# Exploring a minibinder's interface with a reverse transcriptase-like protein

The starting design was a 93-residue helical minibinder set against a reverse transcriptase-like protein from Brevibacillus gelatini. All structures and binding effects described here were computed, not measured in a laboratory.

Target sequence: MLHKAYFDASYNWSNGTATLAYVIYNPKKKAIDKEIFITTTDDSNHAEWIALARLLRKLKELGIKNVIICGDNRNVIDIANGRGKGERNVSKRKIIEEYIPHFKNITFKWVARNENNEADRLSKNKKVKGVKNKIVKDTYITIPKMFDFNFKYREKKKKVIAK

Starting binder: MNEPFTVEELKRLPRRVLENILEAYETGFDDPEVRKAVEISDPESLFKILARRPQFSERERAFYAEIARQLEGRPSVSKEAMIRRLKKALAQQ

Here is the predicted structure of the unmutated complex.
């Protein structure tokens, strides 16, 4: 049973954010998973690599053993195929290699941009029906009250002990 | 979009928590699951993993679980950016 998956990323040079996307098709060419993720990255190649790594993790989580993975970034596909030998790519290659043993048959295939349409669309569209897309408006991480309380209690107890 | 974990937010965390998070990013606690979550810029998964570590106290695990819950669906922060912010926050305490 051969699955086919596509990944892409759109990188915003002005603020260093990237939108990552992938789509997974089953052997009947039905999309069984489409995901969009937003993160900071160093450049567009870094963004595409993270999209690939997240796709590999998802394929493993789904138990998919036979897959063709397609992307339109030659550098990232070359790294996945072991052709990018620069030392700066060592950790990226290591992560991909840790996923490889899960698969019985896995192929990393370069495709032209016009053959990567759905992943490209997803990487440029933050709201698509049927996609795991949990976009949260302007909110900040809230420190749990119980942890703040414990900090004050420890400070007071420490003071007593020292006397 | 507002990204989580600004230096100002991180400075409010207890020093021990900042040190634990930095160690997770720098060493992965010698745990492949931690290292992968860090390398693929997935702090939601990272904090879910930390919330299950028996080496942390129950209260510390509950804190990591709450952080993971708040990260759901939000933009993430890369490994490199997170390390820089953690180090800056620690230096300012």

The binder's third helix and the following loop lay against target helices carrying R54, R57 and I95. Its N-terminal region and fifth helix met the target's I141 to F147 stretch, while a loop around binder S76 ran along the target strand from I38 to T40. Each candidate was made from the best design so far, the current lead, and compared with it.

## 1. S41D and S78P

Binder S41 touched target I50 and R54, while binder S78 made a backbone hydrogen bond to target T40. With S41D and S78P, predicted binding declined. No reliable pose emerged, though proline may have distorted the backbone beside the strand.

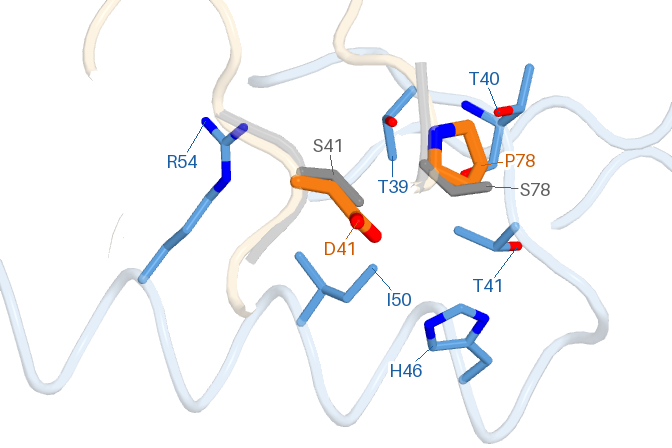
S41D and S78P overlaid on the earlier pose, with old side chains gray, new ones orange, and target residues including T40, I50 and R54 blue. Each close-up shows one of several predicted models, with close polar atoms joined by dashes; the text goes by what most predictions agree on, which may be fewer bonds.

## 2. E9D and R35P

Binder E9 touched target Y140 and hydrogen-bonded to I141, and binder R35 formed a salt bridge with target E98. The E9D and R35P variant was predicted to bind worse. Its placement was uncertain, but aspartate shortens the reach, and proline removes a charge and can disrupt helices.

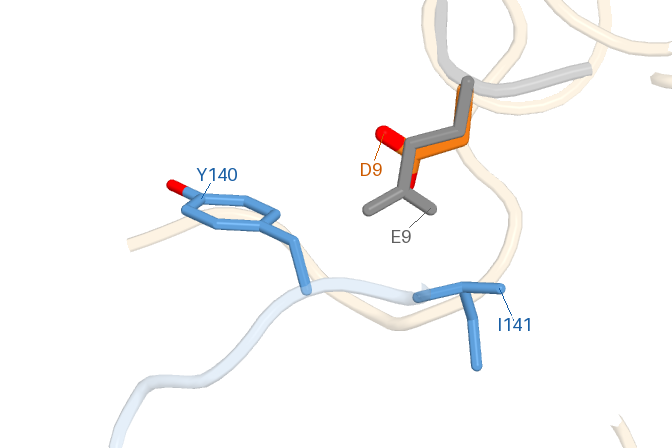
E9D overlaid on the earlier pose beside target Y140 and I141.

## 3. E9R, S41A and D42E

These substitutions altered binder E9, beside target Y140 and I141; binder S41, beside target I50 and R54; and binder D42, salt-bridged to target R57. Predicted affinity fell below the current lead's. Without a dependable pose, the cause remained open.

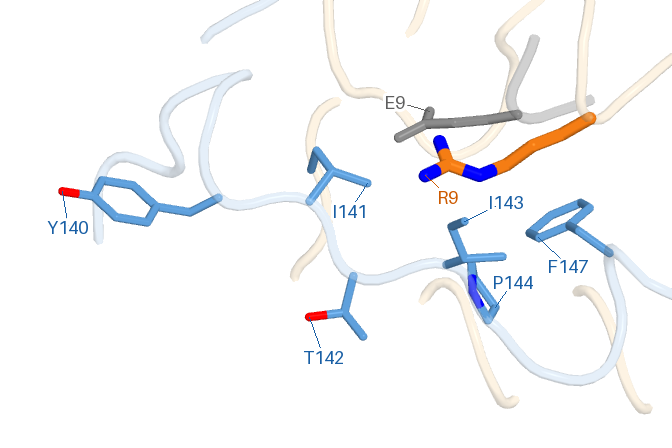
E9R with target Y140, I141 and I143.

## 4. I40T and S41N

Binder I40 nestled against target A53, R54 and R57, with neighboring S41 against target I50. Together, I40T and S41N weakened predicted binding. The new contacts were unresolved, though a smaller, polar threonine might cover that helical surface poorly.

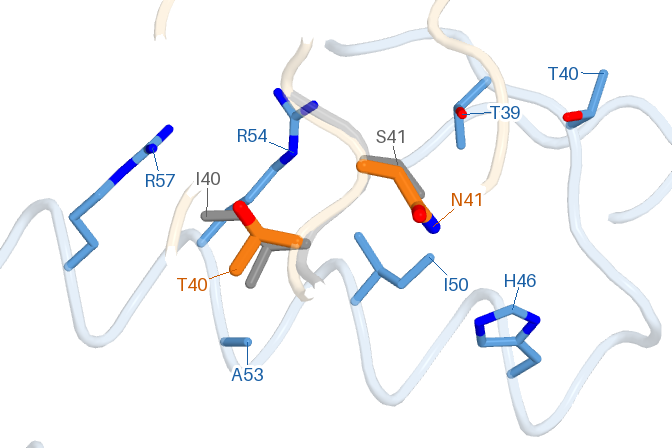
I40T and S41N overlaid on the earlier pose near target I50, A53, R54 and R57.

## 5. R16W and G73L

Binder R16 sat near the similarly charged target R154, and binder G73 grazed target K134 to V136. Introducing R16W and G73L brought a decline in computed binding, with no convincing pose. Any relief from repulsion may have been outweighed by added bulk or lost loop flexibility.

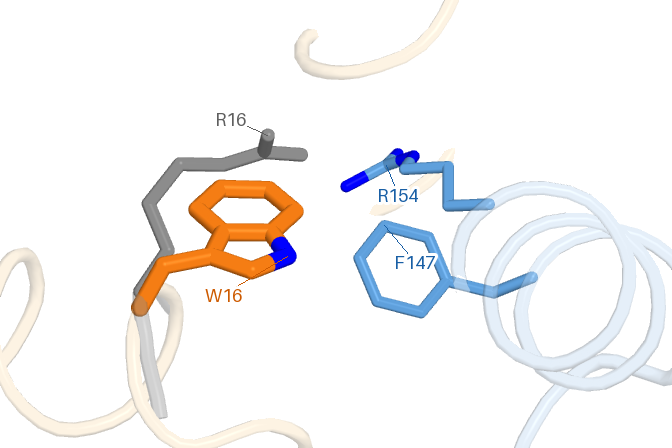
R16W overlaid on the earlier pose with target F147 and R154.

## 6. E60D and R74K

Binder E60 brushed target F147, while binder R74 rested on target V136 and T139. The E60D and R74K variant was expected to bind worse and could not be placed reliably. Both charges were preserved, suggesting that side-chain length or shape mattered.

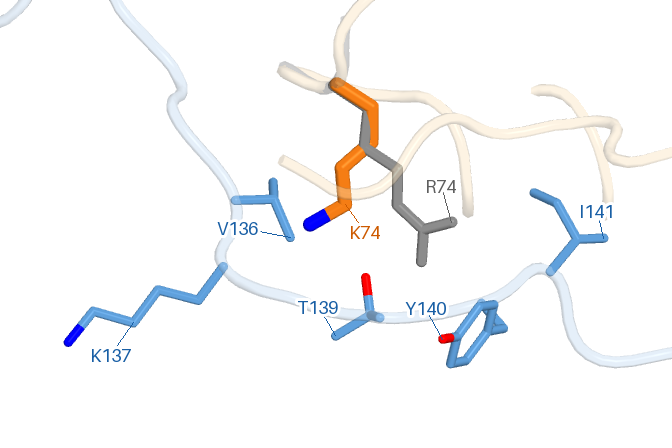
R74K overlaid on the earlier pose near target V136, T139 and Y140.

## 7. R59Y and S76N

Binder R59 lightly touched target F147. Binder S76 paired its backbone with target I38 and T40 and hydrogen-bonded to T39. Modelled affinity diminished with R59Y and S76N. The pose was uncertain, but asparagine may have fitted the strand less well than a small hydroxyl side chain.

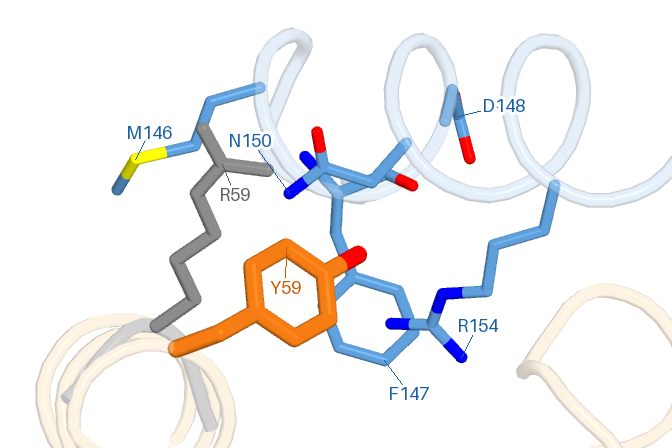
R59Y overlaid on the earlier pose near target M146, F147 and R154.

## 8. R35Y and P75R

Binder R35 paired with target E98, and binder P75 lay against target I38. R35Y and P75R weakened predicted binding, leaving no trustworthy arrangement. Losing either the salt bridge or proline's restraint on the loop could have contributed.

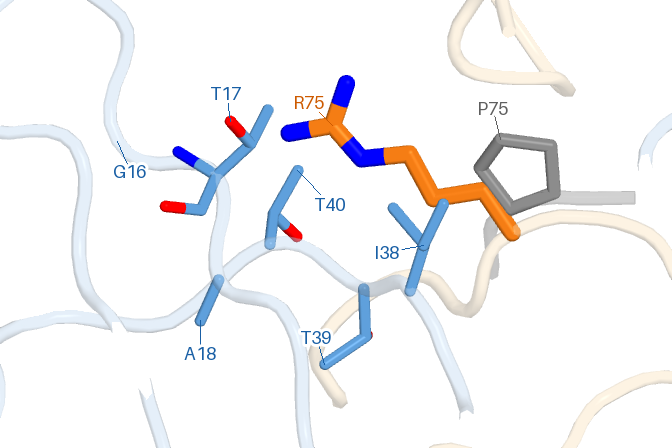
P75R overlaid on the earlier pose near target T17, I38 and T40.

## 9. I40V and E72Y

Binder I40 contacted target A53, R54 and R57, whereas binder E72 had no consistent target partner. After I40V and E72Y, predicted binding declined and the pose was unclear. Valine may have been too short, although the tyrosine could also have been responsible.

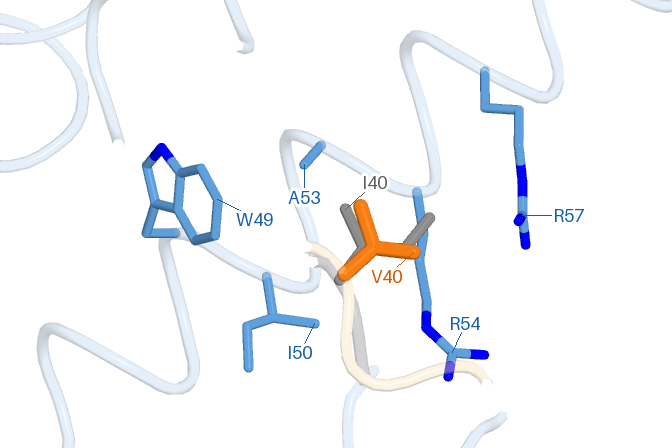
I40V overlaid on the earlier pose among target W49, A53, R54 and R57.

## 10. N2G, S41Y and E72S

Binder N2 skimmed target D138, binder S41 met target I50 and R54, and binder E72 made no lasting contact. The variant carrying N2G, S41Y and E72S was predicted to bind worse. Crowding by tyrosine was plausible, but there was no reliable structure to check.

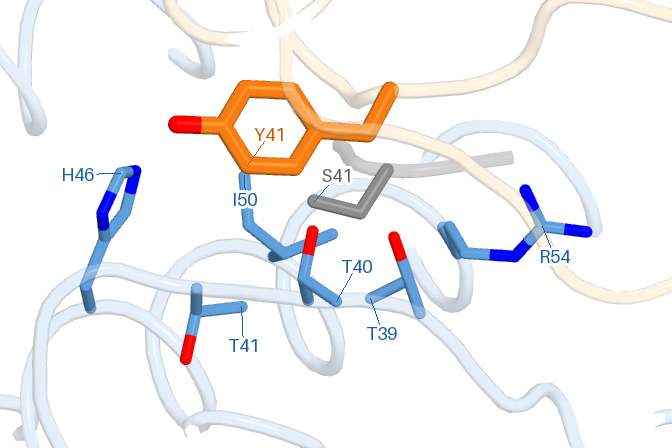
S41Y with target T39, H46, I50 and R54.

## 11. F63L, E72D and P75A

Binder F63 leaned on target P144 and F147, and binder P75 on target I38, while binder E72 lacked a steady partner. Computed affinity dropped with F63L, E72D and P75A. Placement was doubtful, though the smaller side chains may have sacrificed nonpolar packing. The starting design remained the current lead.

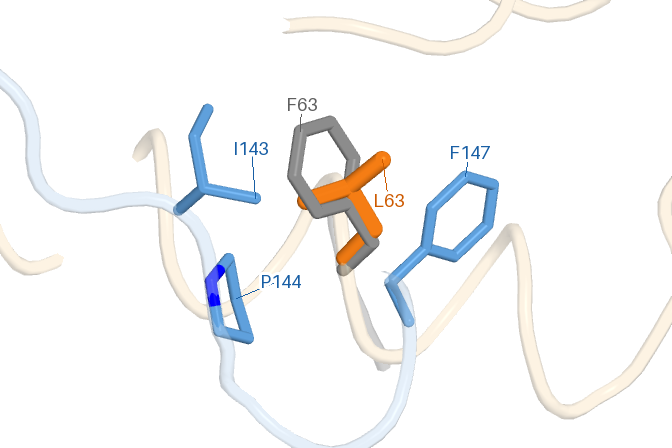
F63L overlaid on the earlier pose beside target I143, P144 and F147.

## 12. R59E and S76T

Binder R59, in the fifth helix, only grazed target F147, while binder S76 hydrogen-bonded along target I38 to T40. R59E and S76T strengthened predicted binding, and both entered the current lead.

Binder T76 kept serine's bonds and added a backbone hydrogen bond to target T39, while binder E59 had no steady contact. Binder S78 gained packing on target T41, although some contacts with target I38, V136 and I141 disappeared. Threonine retains a hydroxyl and favors extended backbones, which plausibly suited strand pairing, but its effect was not isolated.

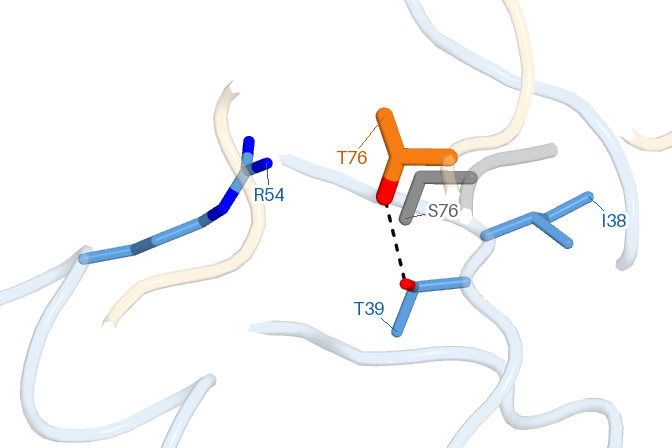
S76T with target I38, T39 and R54.

## 13. E3W, K36I and V77I

Binder K36, in the third helix, rested on target Y99 near the positively charged target K60. Binder E3 brushed target T40 and Y140, and binder V77 brushed target T39 and T40. E3W, K36I and V77I produced a large improvement in predicted binding, and all were carried forward.

Binder I36 retained the contact with target Y99, while binder W3 and I77 touched the target only lightly. The pose shifted: binder I40 traded target A53 for W49, binder S41 left target I50 and packed against T39 instead of hydrogen-bonding to it, and binder D42 gained packing on target R54. Removing charge repulsion may have helped, though no substitution could be credited alone.

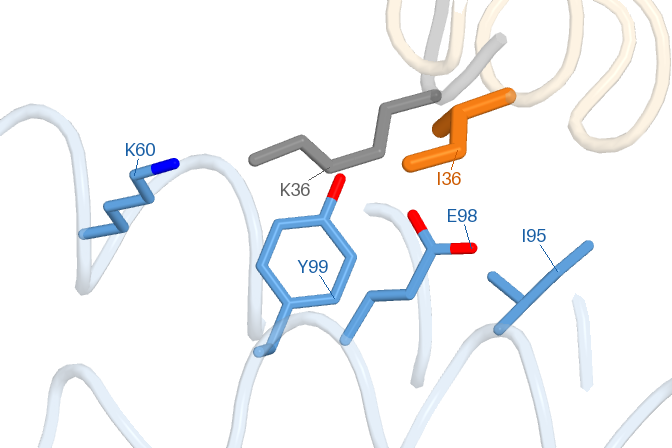
K36I with target K60, I95, E98 and Y99.

## 14. M1G and A62Y

Neither binder M1, at the chain's tip, nor A62, in the fifth helix, consistently touched the target in the current lead. The M1G and A62Y variant was predicted to bind far worse. Binder G1 grazed target T139, binder Y62 found no steady partner, and binder P14 lost target F147 as the pose moved. These contacts did little to explain so large a drop.

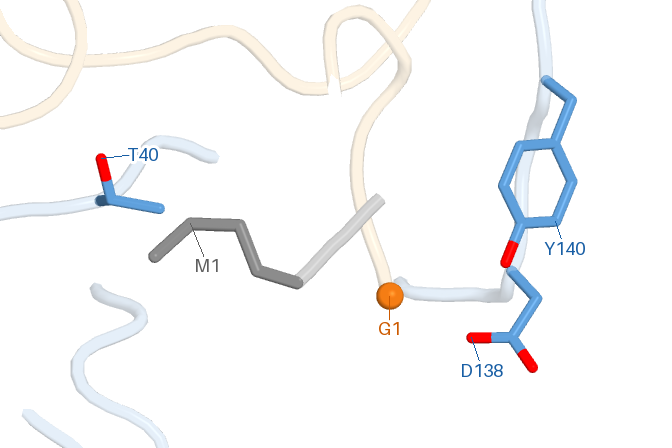
M1G with target T40, D138 and Y140.

## 15. R12M and E39V

Binder R12, in the first helix, lay against target D148, and binder E39, in the third, against target I95. Predicted affinity diminished with R12M and E39V.

Binder M12 only skimmed target I143, while binder V39 contacted target W49 and I95. In the altered pose, binder E60 gained target F151 and binder P14 lost target F147. The new packing apparently failed to offset the losses, perhaps including arginine's attraction to aspartate.

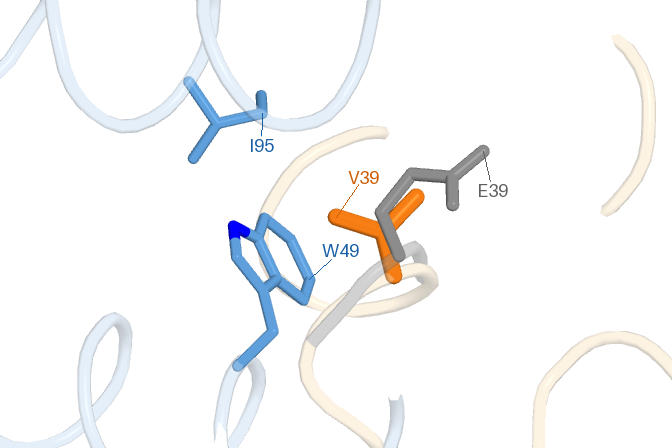
E39V beside target W49 and I95.

## 16. S41D, E58N and E59I

Binder S41 touched target T39 and made a backbone hydrogen bond to R54, while binder E58 and E59 had no stable target contacts. S41D, E58N and E59I greatly weakened modelled binding.

Binder D41 hydrogen-bonded to target T39 and kept the R54 bond, and binder I59 met target F149 and F151. The pose moved, separating binder P14 from target F147 and binder E80 from the like-charged target D42. These mostly favorable-looking changes left the decline unexplained, though confining a charged aspartate at the interface may have been costly.

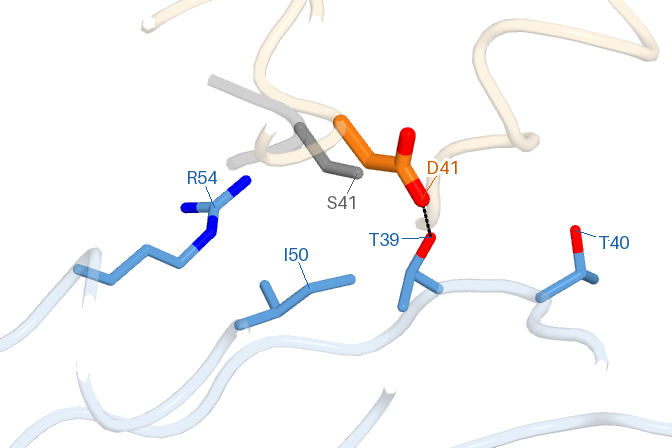
S41D with target T39, T40, I50 and R54.

## 17. E59R and E80Q

Binder E59 had no regular target partner, and binder E80, in the sixth helix, sat near the negatively charged target D42. With E59R restoring the original arginine and E80Q removing a charge, predicted binding improved. This candidate became the current lead.

The pose shifted, with binder R59 brushing target F147 and binder Q80 making no steady contact. Relief of repulsion was a plausible reason. Position 59 had now changed in opposite directions in improved candidates, suggesting, without proving, that the accompanying substitutions mattered more.

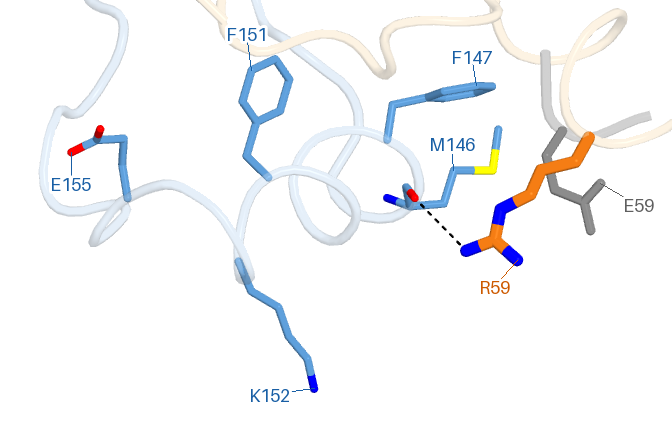
E59R with target M146, F147, F151 and E155.

## 18. N2V, Q70T and T76V

Binder N2 made a backbone hydrogen bond to target T139, binder Q70 bonded to the backbone of target T142, and binder T76 paired with the target strand. The N2V, Q70T and T76V variant was predicted to bind far worse.

In the shifted pose, binder V2 and T70 made only glancing contacts. Binder V76 kept its backbone bonds and touched target F37, but lost the side-chain bond to T39. Binder S45 also lost its bond to target R57. The combined loss of hydrogen bonds probably contributed.

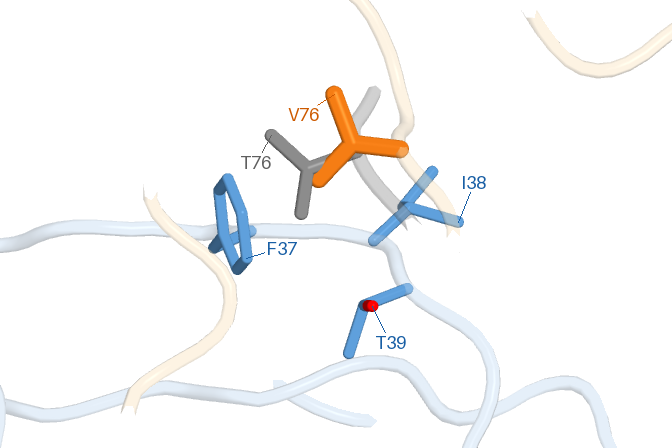
T76V with target F37, I38 and T39.

## What the predictions favor

The best design was candidate 17, which carried E3W, K36I, S76T, V77I and E80Q. It was predicted to bind far better than the start, with a confidently modelled interface.

Final binder: MNWPFTVEELKRLPRRVLENILEAYETGFDDPEVRIAVEISDPESLFKILARRPQFSERERAFYAEIARQLEGRPTISKQAMIRRLKKALAQQ

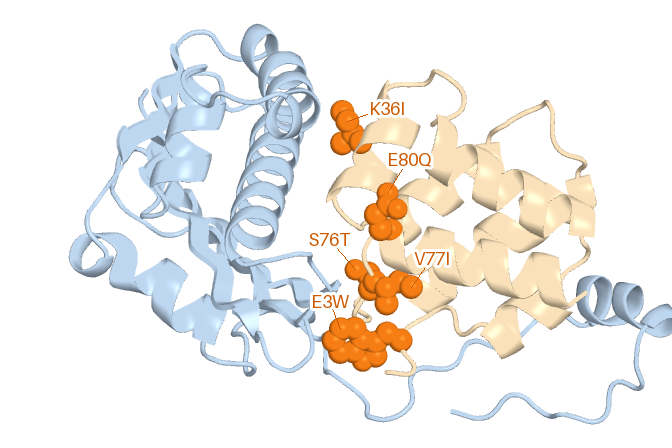
The final complex, with the target pale blue, the binder pale orange, and side chains differing from the start as orange spheres.

Along the target's I38 to T40 strand, the predictions favored backbone pairing and a small hydroxyl side chain at binder position 76, with threonine in the best design. Binder P75 and W3 supplied ring surfaces nearby, the tryptophan ultimately lying against target T17 and the strand.

At the target helices, the favored binder offered hydrophobic I36 to target I95 and Y99, and I40 to target W49, R54 and R57. It kept a small serine at 41, acidic D42 opposite target R57, and basic R35 opposite target E98. Along the target's long loop and beyond, nonpolar binder P4 and F5 covered target I141, aromatic binder F63 met target P144 and M146, and polar binder E9, Q70 and R74 bonded to the target backbone.

The predictions argued against like charges at binder positions 36 and 80, shrinking I40, replacing S41, or removing hydrogen-bonding groups along the target's strand and loop. Because every candidate combined substitutions, these preferences for individual positions remain inferences.